User: The target is peptide deformylase 2 from Pseudomonadota.

Target sequence: MIRNILKMGDERLLRIAPPVPAEMFGSSELETLIADMFETMHSVGGVGLAAPQIGIDLQLVIFGFERSERYPQAEAVPQTILLNPLITPLHPGVEEGWEGCLSVPGLRGMVDRYQSIRYEGFDPDGQPIERIAHGFHARVVQHECDHLIGRLYPSRITDFSKFGFMDVMFPDMDPNADE

Starting binder: MSEGFILYKKMLEEDFDTDELYEQYSWALPYRKRFLEFAKEKKNPDPELIEYAEEIIKEIEEVLKELDEKRKKEKQ

A model of the two together, with the target as the first chain:
Amino acid sequence: MIRNILKMGDERLLRIAPPVPAEMFGSSELETLIADMFETMHSVGGVGLAAPQIGIDLQLVIFGFERSERYPQAEAVPQTILLNPLITPLHPGVEEGWEGCLSVPGLRGMVDRYQSIRYEGFDPDGQPIERIAHGFHARVVQHECDHLIGRLYPSRITDFSKFGFMDVMFPDMDPNADE
Amino acid sequence: MSEGFILYKKMLEEDFDTDELYEQYSWALPYRKRFLEFAKEKKNPDPELIEYAEEIIKEIEEVLKELDEKRKKEKQ
């Protein structure tokens, strides 16, 4: 089922999400929620989605793609269902990059993210996920996990001359392209 | 599984803002402990999953101790 995506200004996007409780792993309720999240994300051309963006107050994110029309030079990001994540930067170095968000439609902004991170958490069956990620992969994970602590990417922008409407700043880009 | 924590410990030797990391790890610890108890209470417990959960809790506790010491120095 396609779920309603909350837009910036909705207070539910500012909450700190509780972890997915242990008894929910492997449940049909979780399976249905994840299926709805993928259907919702794909229906709007997204490359990531967090449960708080559809009004579900849980530490659950999905992300990944093999090829992005928006970022044709980006390395593939493995399709991932990540529960109860923990992110650790591997060094203090950051890299700037353009971000967009399904909850901030039509806009793009330049955001600094850690260039290299470790992320860990669990899949829906409670099996561990642990990965080291760099560059765009690291950016996607940091962006999605920010939703779990009530942070939207505009709150991390430092140069507002690099924040605006996509159809003005990138006029040759399909406005329905990937996030 | 622990390679990220090895690299993280090396990163802690550098001058780094630790407040956000401390809060994230502090929020994670009690839920990792609850997950461990749930995994042990299953009728057919998975010993590899239990070992992983125990190792992660130990690593989180160690990192929190080191972050707390670093945060106190930065605020003095």

Expert: Every structure and binding change here is predicted by computation, not measured.

User: The first round is F35I/Y52Q, in binder helices 2 and 3. The start has no reliable pose, so neither residue has known contacts. Gain or loss?

Expert: A predicted loss. The variant is also unplaced, so the cost cannot be traced to either aromatic ring.

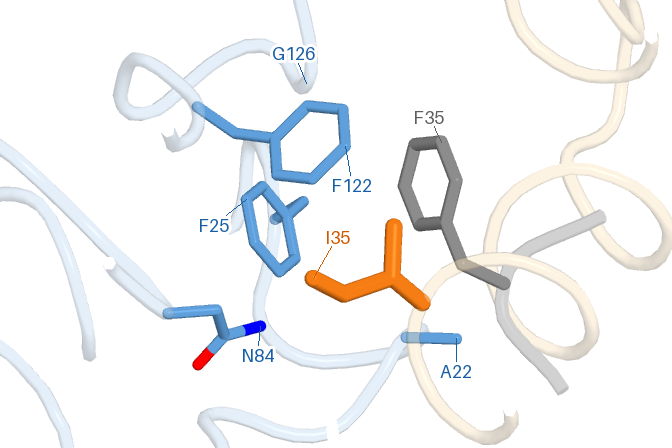
F35I near target Phe25 and Phe122, with the old side chain gray, the new one orange and target residues blue. The close-ups each come from a single predicted structure, whose polar contacts are dashed; only those that persist from model to model count as bonds in the text.

User: How does Y25Q, in helix 2 of the same unplaced parent, affect predicted binding?

Expert: It goes down. Glutamine offers less hydrophobic surface, but without a dependable pose that explanation is a guess.

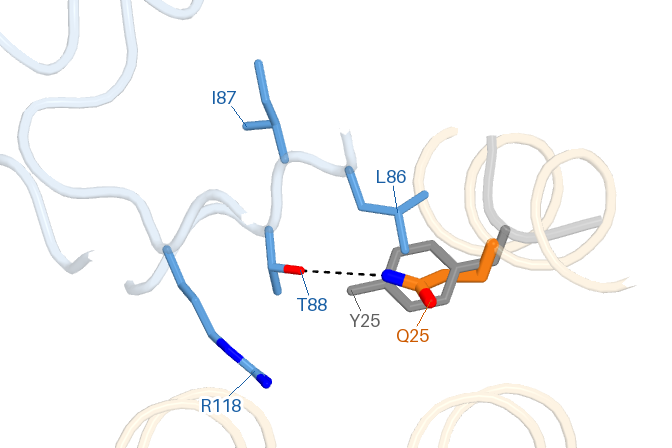
Y25Q near target Leu86, Ile87 and Thr88.

User: Is E20K/R32E, reversing two helix 2 charges with unknown partners, likely to strengthen binding?

Expert: No, it probably weakens it. The placement stays uncertain, and the two effects cannot be separated.

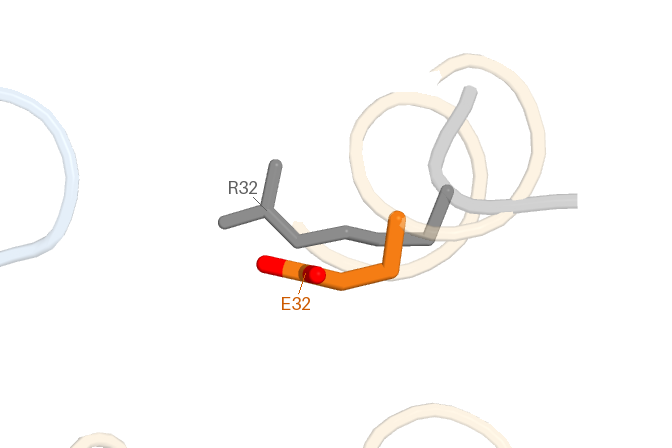
R32E, with the old binder overlaid on the new pose and no target residue close enough to draw.

User: What's the likely effect of Y31N, also in helix 2 and without established contacts?

Expert: Likely a gain in binding. A credible pose emerges, with Asn31 against target Pro19 and Asn84. Perhaps the smaller side chain lets the helix settle against these loops. This becomes the parent.

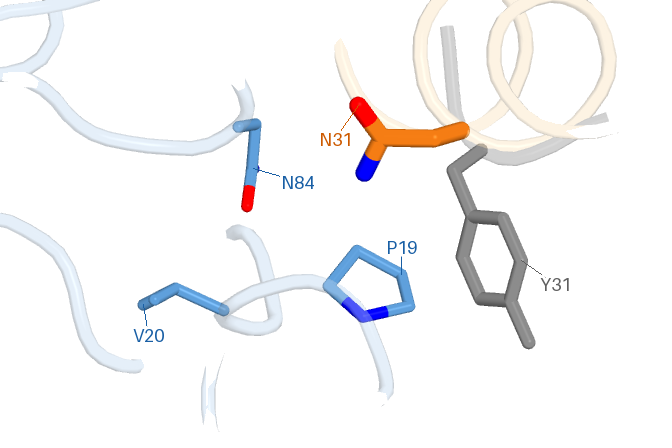
Y31N near target Pro19, Val20 and Asn84.

User: Binder Leu21, in helix 2, rests on target Pro89. Does L21N help or harm?

Expert: Neither, by prediction. Asn21 only grazes Pro89, and binder Tyr8 leaves target Thr88, while binder Arg34 gains a salt bridge to target Glu23. These changes may cancel. The parent stays.

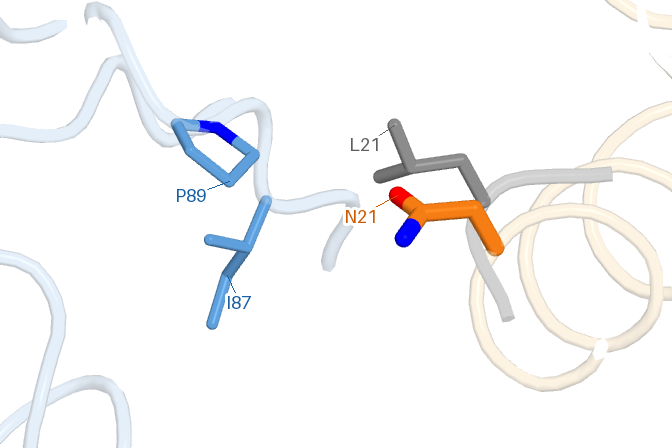
L21N near target Ile87 and Pro89.

User: Binder Phe35 lies against target Phe122 and Gly126. How does F35G change binding?

Expert: It sharply erodes predicted binding, and the pose becomes unreliable. Glycine probably both strips away aromatic packing and loosens helix 2.

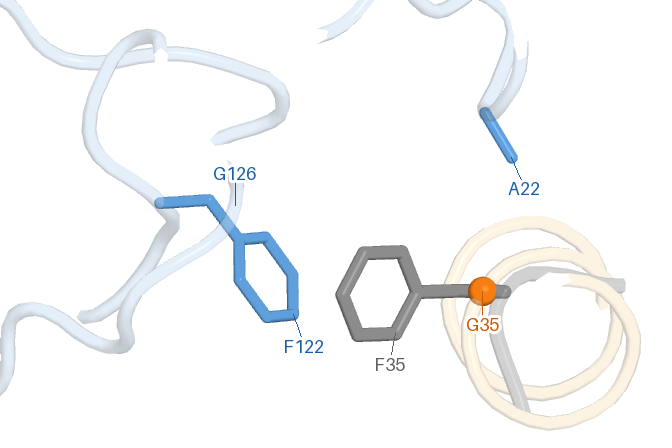
F35G overlaid on the parent's pose, near target Ala22, Phe122 and Gly126.

User: Binder Leu49, in helix 3, touches target Pro128. Is L49N a gain or a loss?

Expert: Seemingly a loss, with no trustworthy pose predicted. A polar amide is probably a poor partner for proline's nonpolar ring.

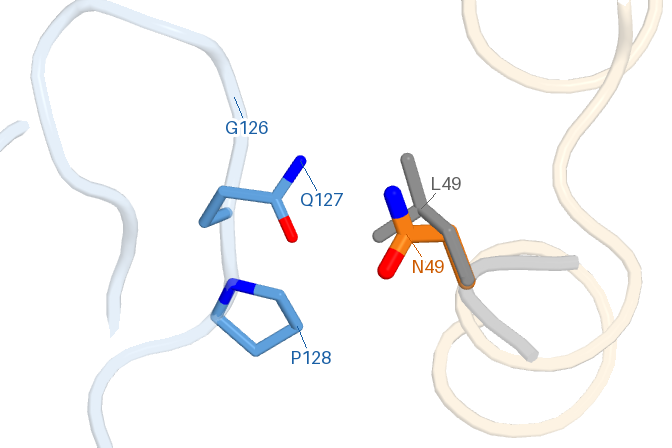
L49N near target Gly126, Gln127 and Pro128.

User: Binder Tyr52 also leans on Pro128. How does Y52R affect predicted binding?

Expert: It goes down, and the placement becomes doubtful. A flexible, charged side chain may cover the proline less well than a flat ring.

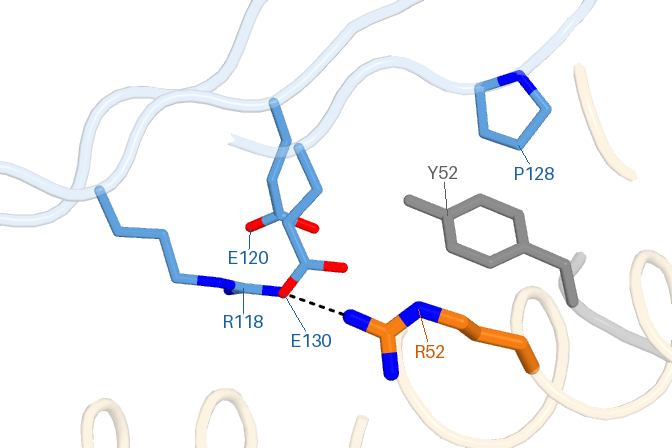
Y52R near target Arg118, Glu120, Pro128 and Glu130.

User: Binder Ser2, in helix 1, hydrogen-bonds to target Glu130, and binder Glu14, in a loop, brushes target Pro92. Is S2N/E14Y likely to strengthen binding?

Expert: Yes, the predicted gain is large. Tyr14 packs against Pro92, while Asn2 hardly reaches Glu130. Binder Glu20 gains a salt bridge to target Arg151, although binder Phe16 leaves Pro89 and Pro92, and Phe35 leaves Gly126. Tyrosine on proline is a plausible cause, but neither mutation is tested alone. Both enter the parent.

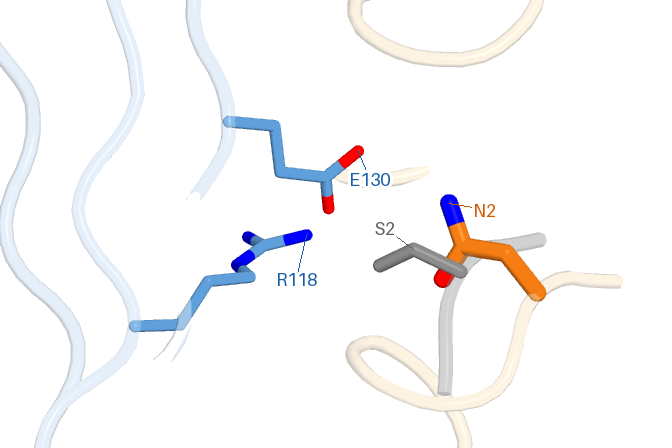
S2N near target Arg118 and Glu130.

User: Binder Arg32 hydrogen-bonds to the backbone of target Asn84, pairs with Glu120 and lies on Phe122. What's the likely effect of R32P?

Expert: Likely a large loss. Pro32 holds no lasting contact and the pose shifts. Binder Tyr14 and Phe16 reach target His91, but Met11 loses it, and Glu20 parts from target Arg151. Proline probably distorts helix 2 as well as removing arginine's interactions.

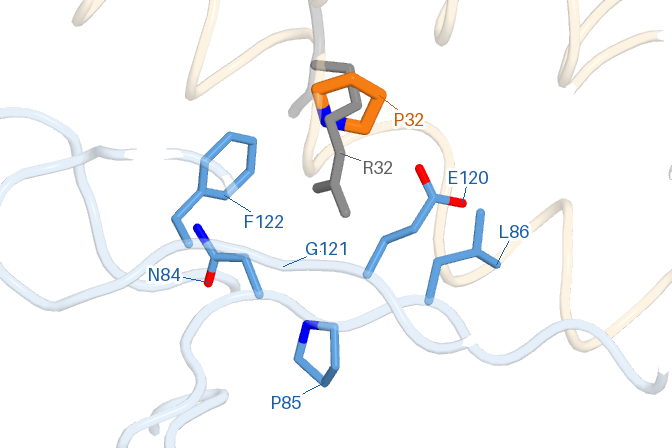
R32P near target Asn84, Glu120 and Phe122.

User: Binder Glu20 touches target Ile149 and forms salt bridges with Arg151 and Arg156, though it sits near the like-charged Asp146. Does E20T help or harm?

Expert: It harms predicted binding greatly, leaving no convincing pose. Threonine is short and neutral, and losing the arginine pairings apparently outweighs any relief from repulsion.

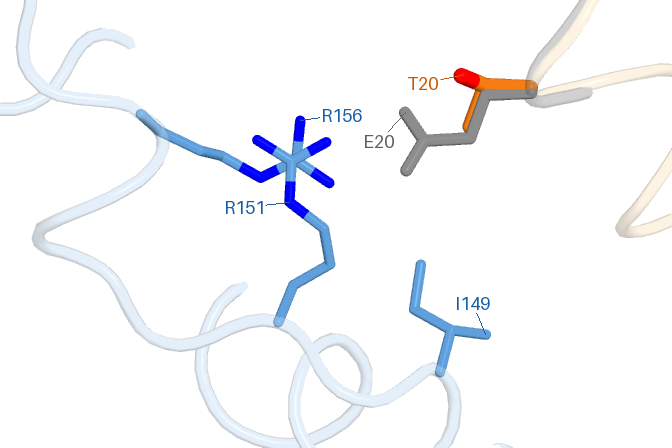
E20T overlaid on the parent's pose, near target Ile149, Arg151 and Arg156.

User: Binder Arg32 has the same contacts with Asn84, Glu120 and Phe122, and binder Phe35 now sits against target Phe25 and Phe122. How does R32T/F35L change binding?

Expert: It severely erodes predicted binding, and the pose is uncertain. Threonine lacks arginine's reach and charge, and leucine lacks an aromatic face. Either or both could be responsible.

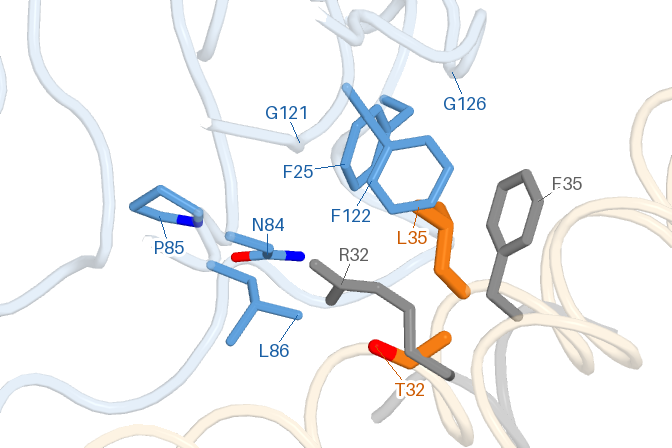
R32T/F35L near target Phe25, Asn84 and Phe122.

User: Binder Tyr8, in helix 1, rests on target Thr88. Is Y8F a gain or a loss?

Expert: A predicted gain. Phe8 keeps that packing, while binder Tyr52 loses a hydrogen bond to target Glu120. The contacts don't explain the improvement, though shedding a hydroxyl may make the ring easier to bury. Y8F joins the parent.

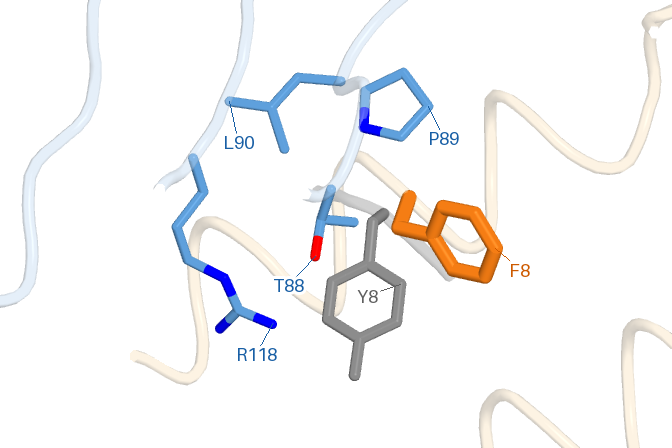
Y8F near target Thr88, Pro89, Leu90 and Arg118.

User: Binder Gln24, in helix 2, touches target Ile149, and Glu59, in helix 3, pairs with target Arg118. How does Q24Y/E59D affect predicted binding?

Expert: It drops steeply. Tyr24 lies against target Leu86 and Ile87 and hydrogen-bonds to the Ile87 backbone, but Asp59 has no stable partner. The pose shifts, and binder Met11 loses target Leu90, His91 and Pro92. The bulky ring may displace the binder, the shorter acid may miss Arg118, or both.

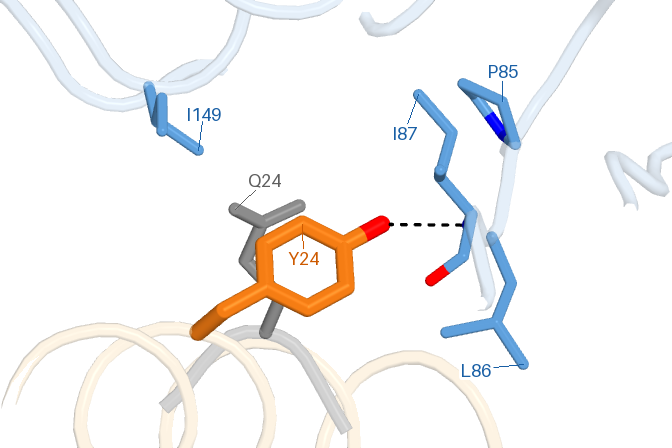
Q24Y near target Leu86, Ile87 and Ile149.

User: Binder Met11, in helix 1, nestles among target Pro89, Leu90, His91, Pro92 and Tyr114. Is M11V likely to strengthen binding?

Expert: No, it probably weakens it. Val11 merely skims target Thr88 and seems too short to fill the site. Added contacts from binder Asn31 to target Asn84 and binder Tyr52 to target Glu120 do not appear to compensate.

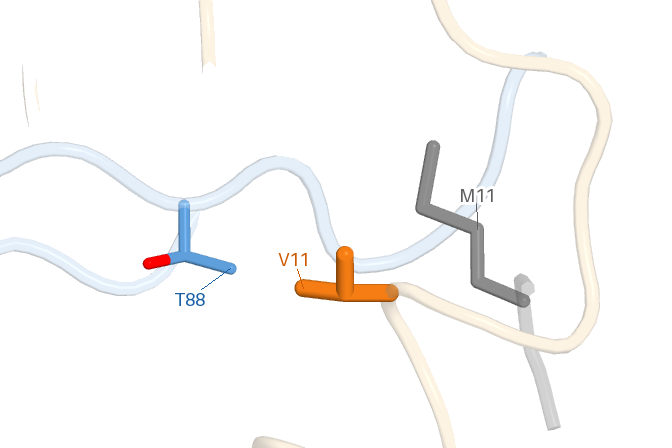
M11V near target Thr88, with the old binder overlaid on the new pose.

User: Binder Phe38, in helix 2, meets target Ala22 and Glu23. What's the likely effect of F38Y?

Expert: Likely no real change. Tyr38 keeps Ala22 and trades Glu23 for target Phe25, so either ring seems to serve. The parent keeps phenylalanine.

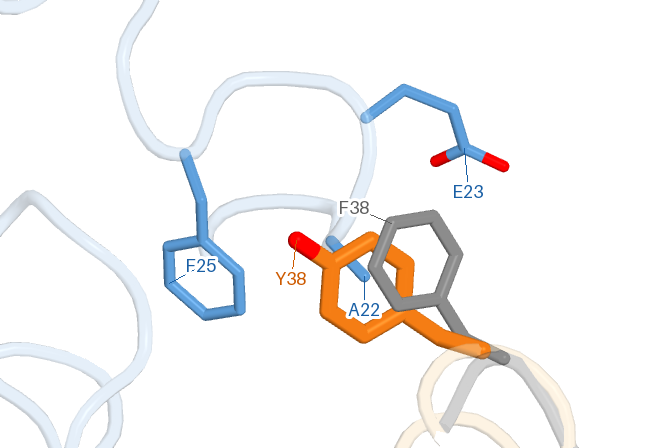
F38Y near target Ala22, Glu23 and Phe25.

User: Binder Phe5, in helix 1, has no consistent target contact. Does F5Y help or harm?

Expert: Neither, in the prediction. Tyr5 just brushes target Arg118, and binder Tyr52 regains its hydrogen bond to Glu120. Position 5 seems peripheral, and the parent stands.

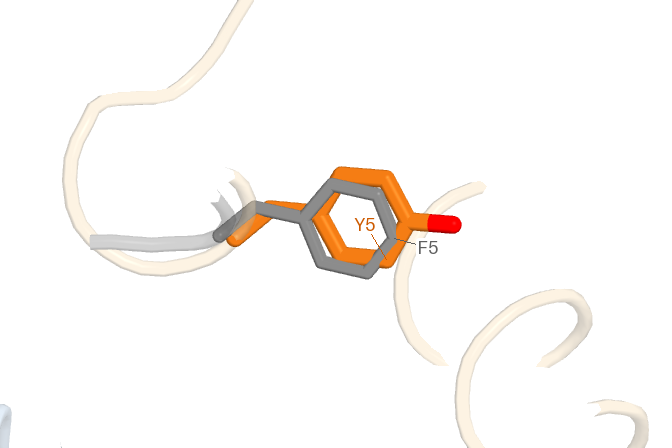
F5Y, with no target residue close enough to draw.

User: Binder Met11 still contacts target Pro89 through Pro92 and Tyr114. How does M11K change binding?

Expert: It erodes predicted binding. Lys11 only grazes Leu90 and His91. Binder Phe5 picks up target Arg118 and Phe16 reaches Pro89 and His91, but Glu59 loses its salt bridge. Lysine has the length, yet its charge probably resists burial. Together with valine, this suggests the site needs both reach and nonpolar character.

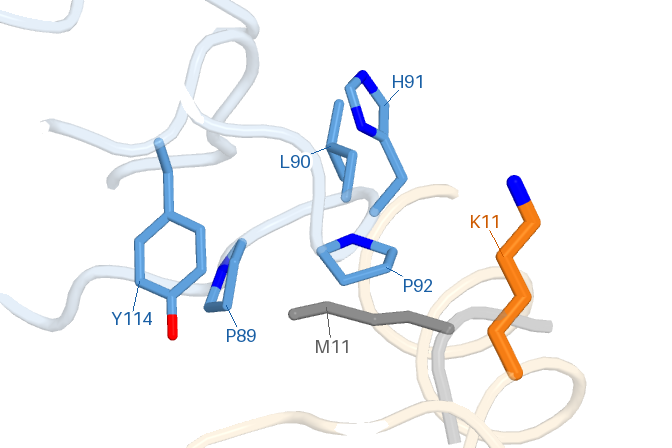
M11K near target Pro89, Leu90, His91, Pro92 and Tyr114.

User: Which design comes out best?

Expert: The one carrying S2N/Y8F/E14Y/Y31N. It has a confidently modelled interface and is predicted to bind far better than the start.

Final binder: MNEGFILFKKMLEYDFDTDELYEQYSWALPNRKRFLEFAKEKKNPDPELIEYAEEIIKEIEEVLKELDEKRKKEKQ

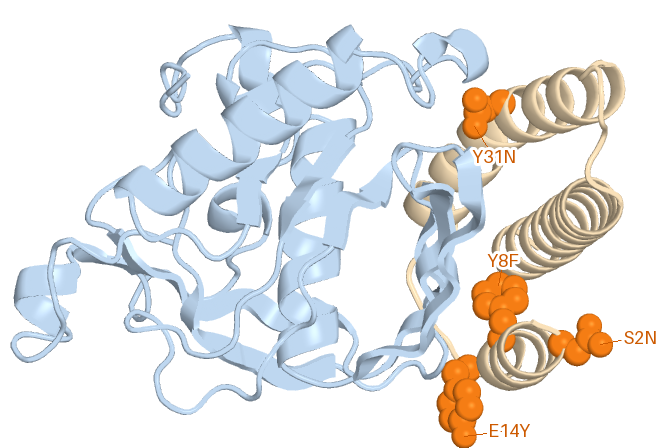
The final complex, with the target pale blue, the binder pale orange and side chains that differ from the start as orange spheres.

User: What does this target want from a binder?

Expert: The predictions favor broad nonpolar packing secured by well-placed charges. Around target Pro89 to Pro92, they favor a long, uncharged Met11, with Phe8 on Thr88. Tyr14 covers Pro92, though its benefit is seen only together with Asn2.

In binder helix 2, they favor an acid at 20 reaching target Arg151 and Arg156, asparagine over tyrosine at 31, arginine at 32 by the Asn84 backbone, and an aromatic ring at 35 against Phe25 and Phe122. Binder Tyr25 also packs against target Leu86 and hydrogen-bonds to Thr88. In helix 3, Leu49 and Tyr52 supply nonpolar surface for target Pro128, and Glu59 pairs with Arg118.

Binder positions 5, 21 and 38 tolerate the substitutions tried. The predictions disfavor shortening or charging Met11, removing the acid at 20, putting polar replacements against Pro128, and placing proline at 32 or glycine at 35. They also warn against combining a bulkier residue at 24 with a shorter acid at 59.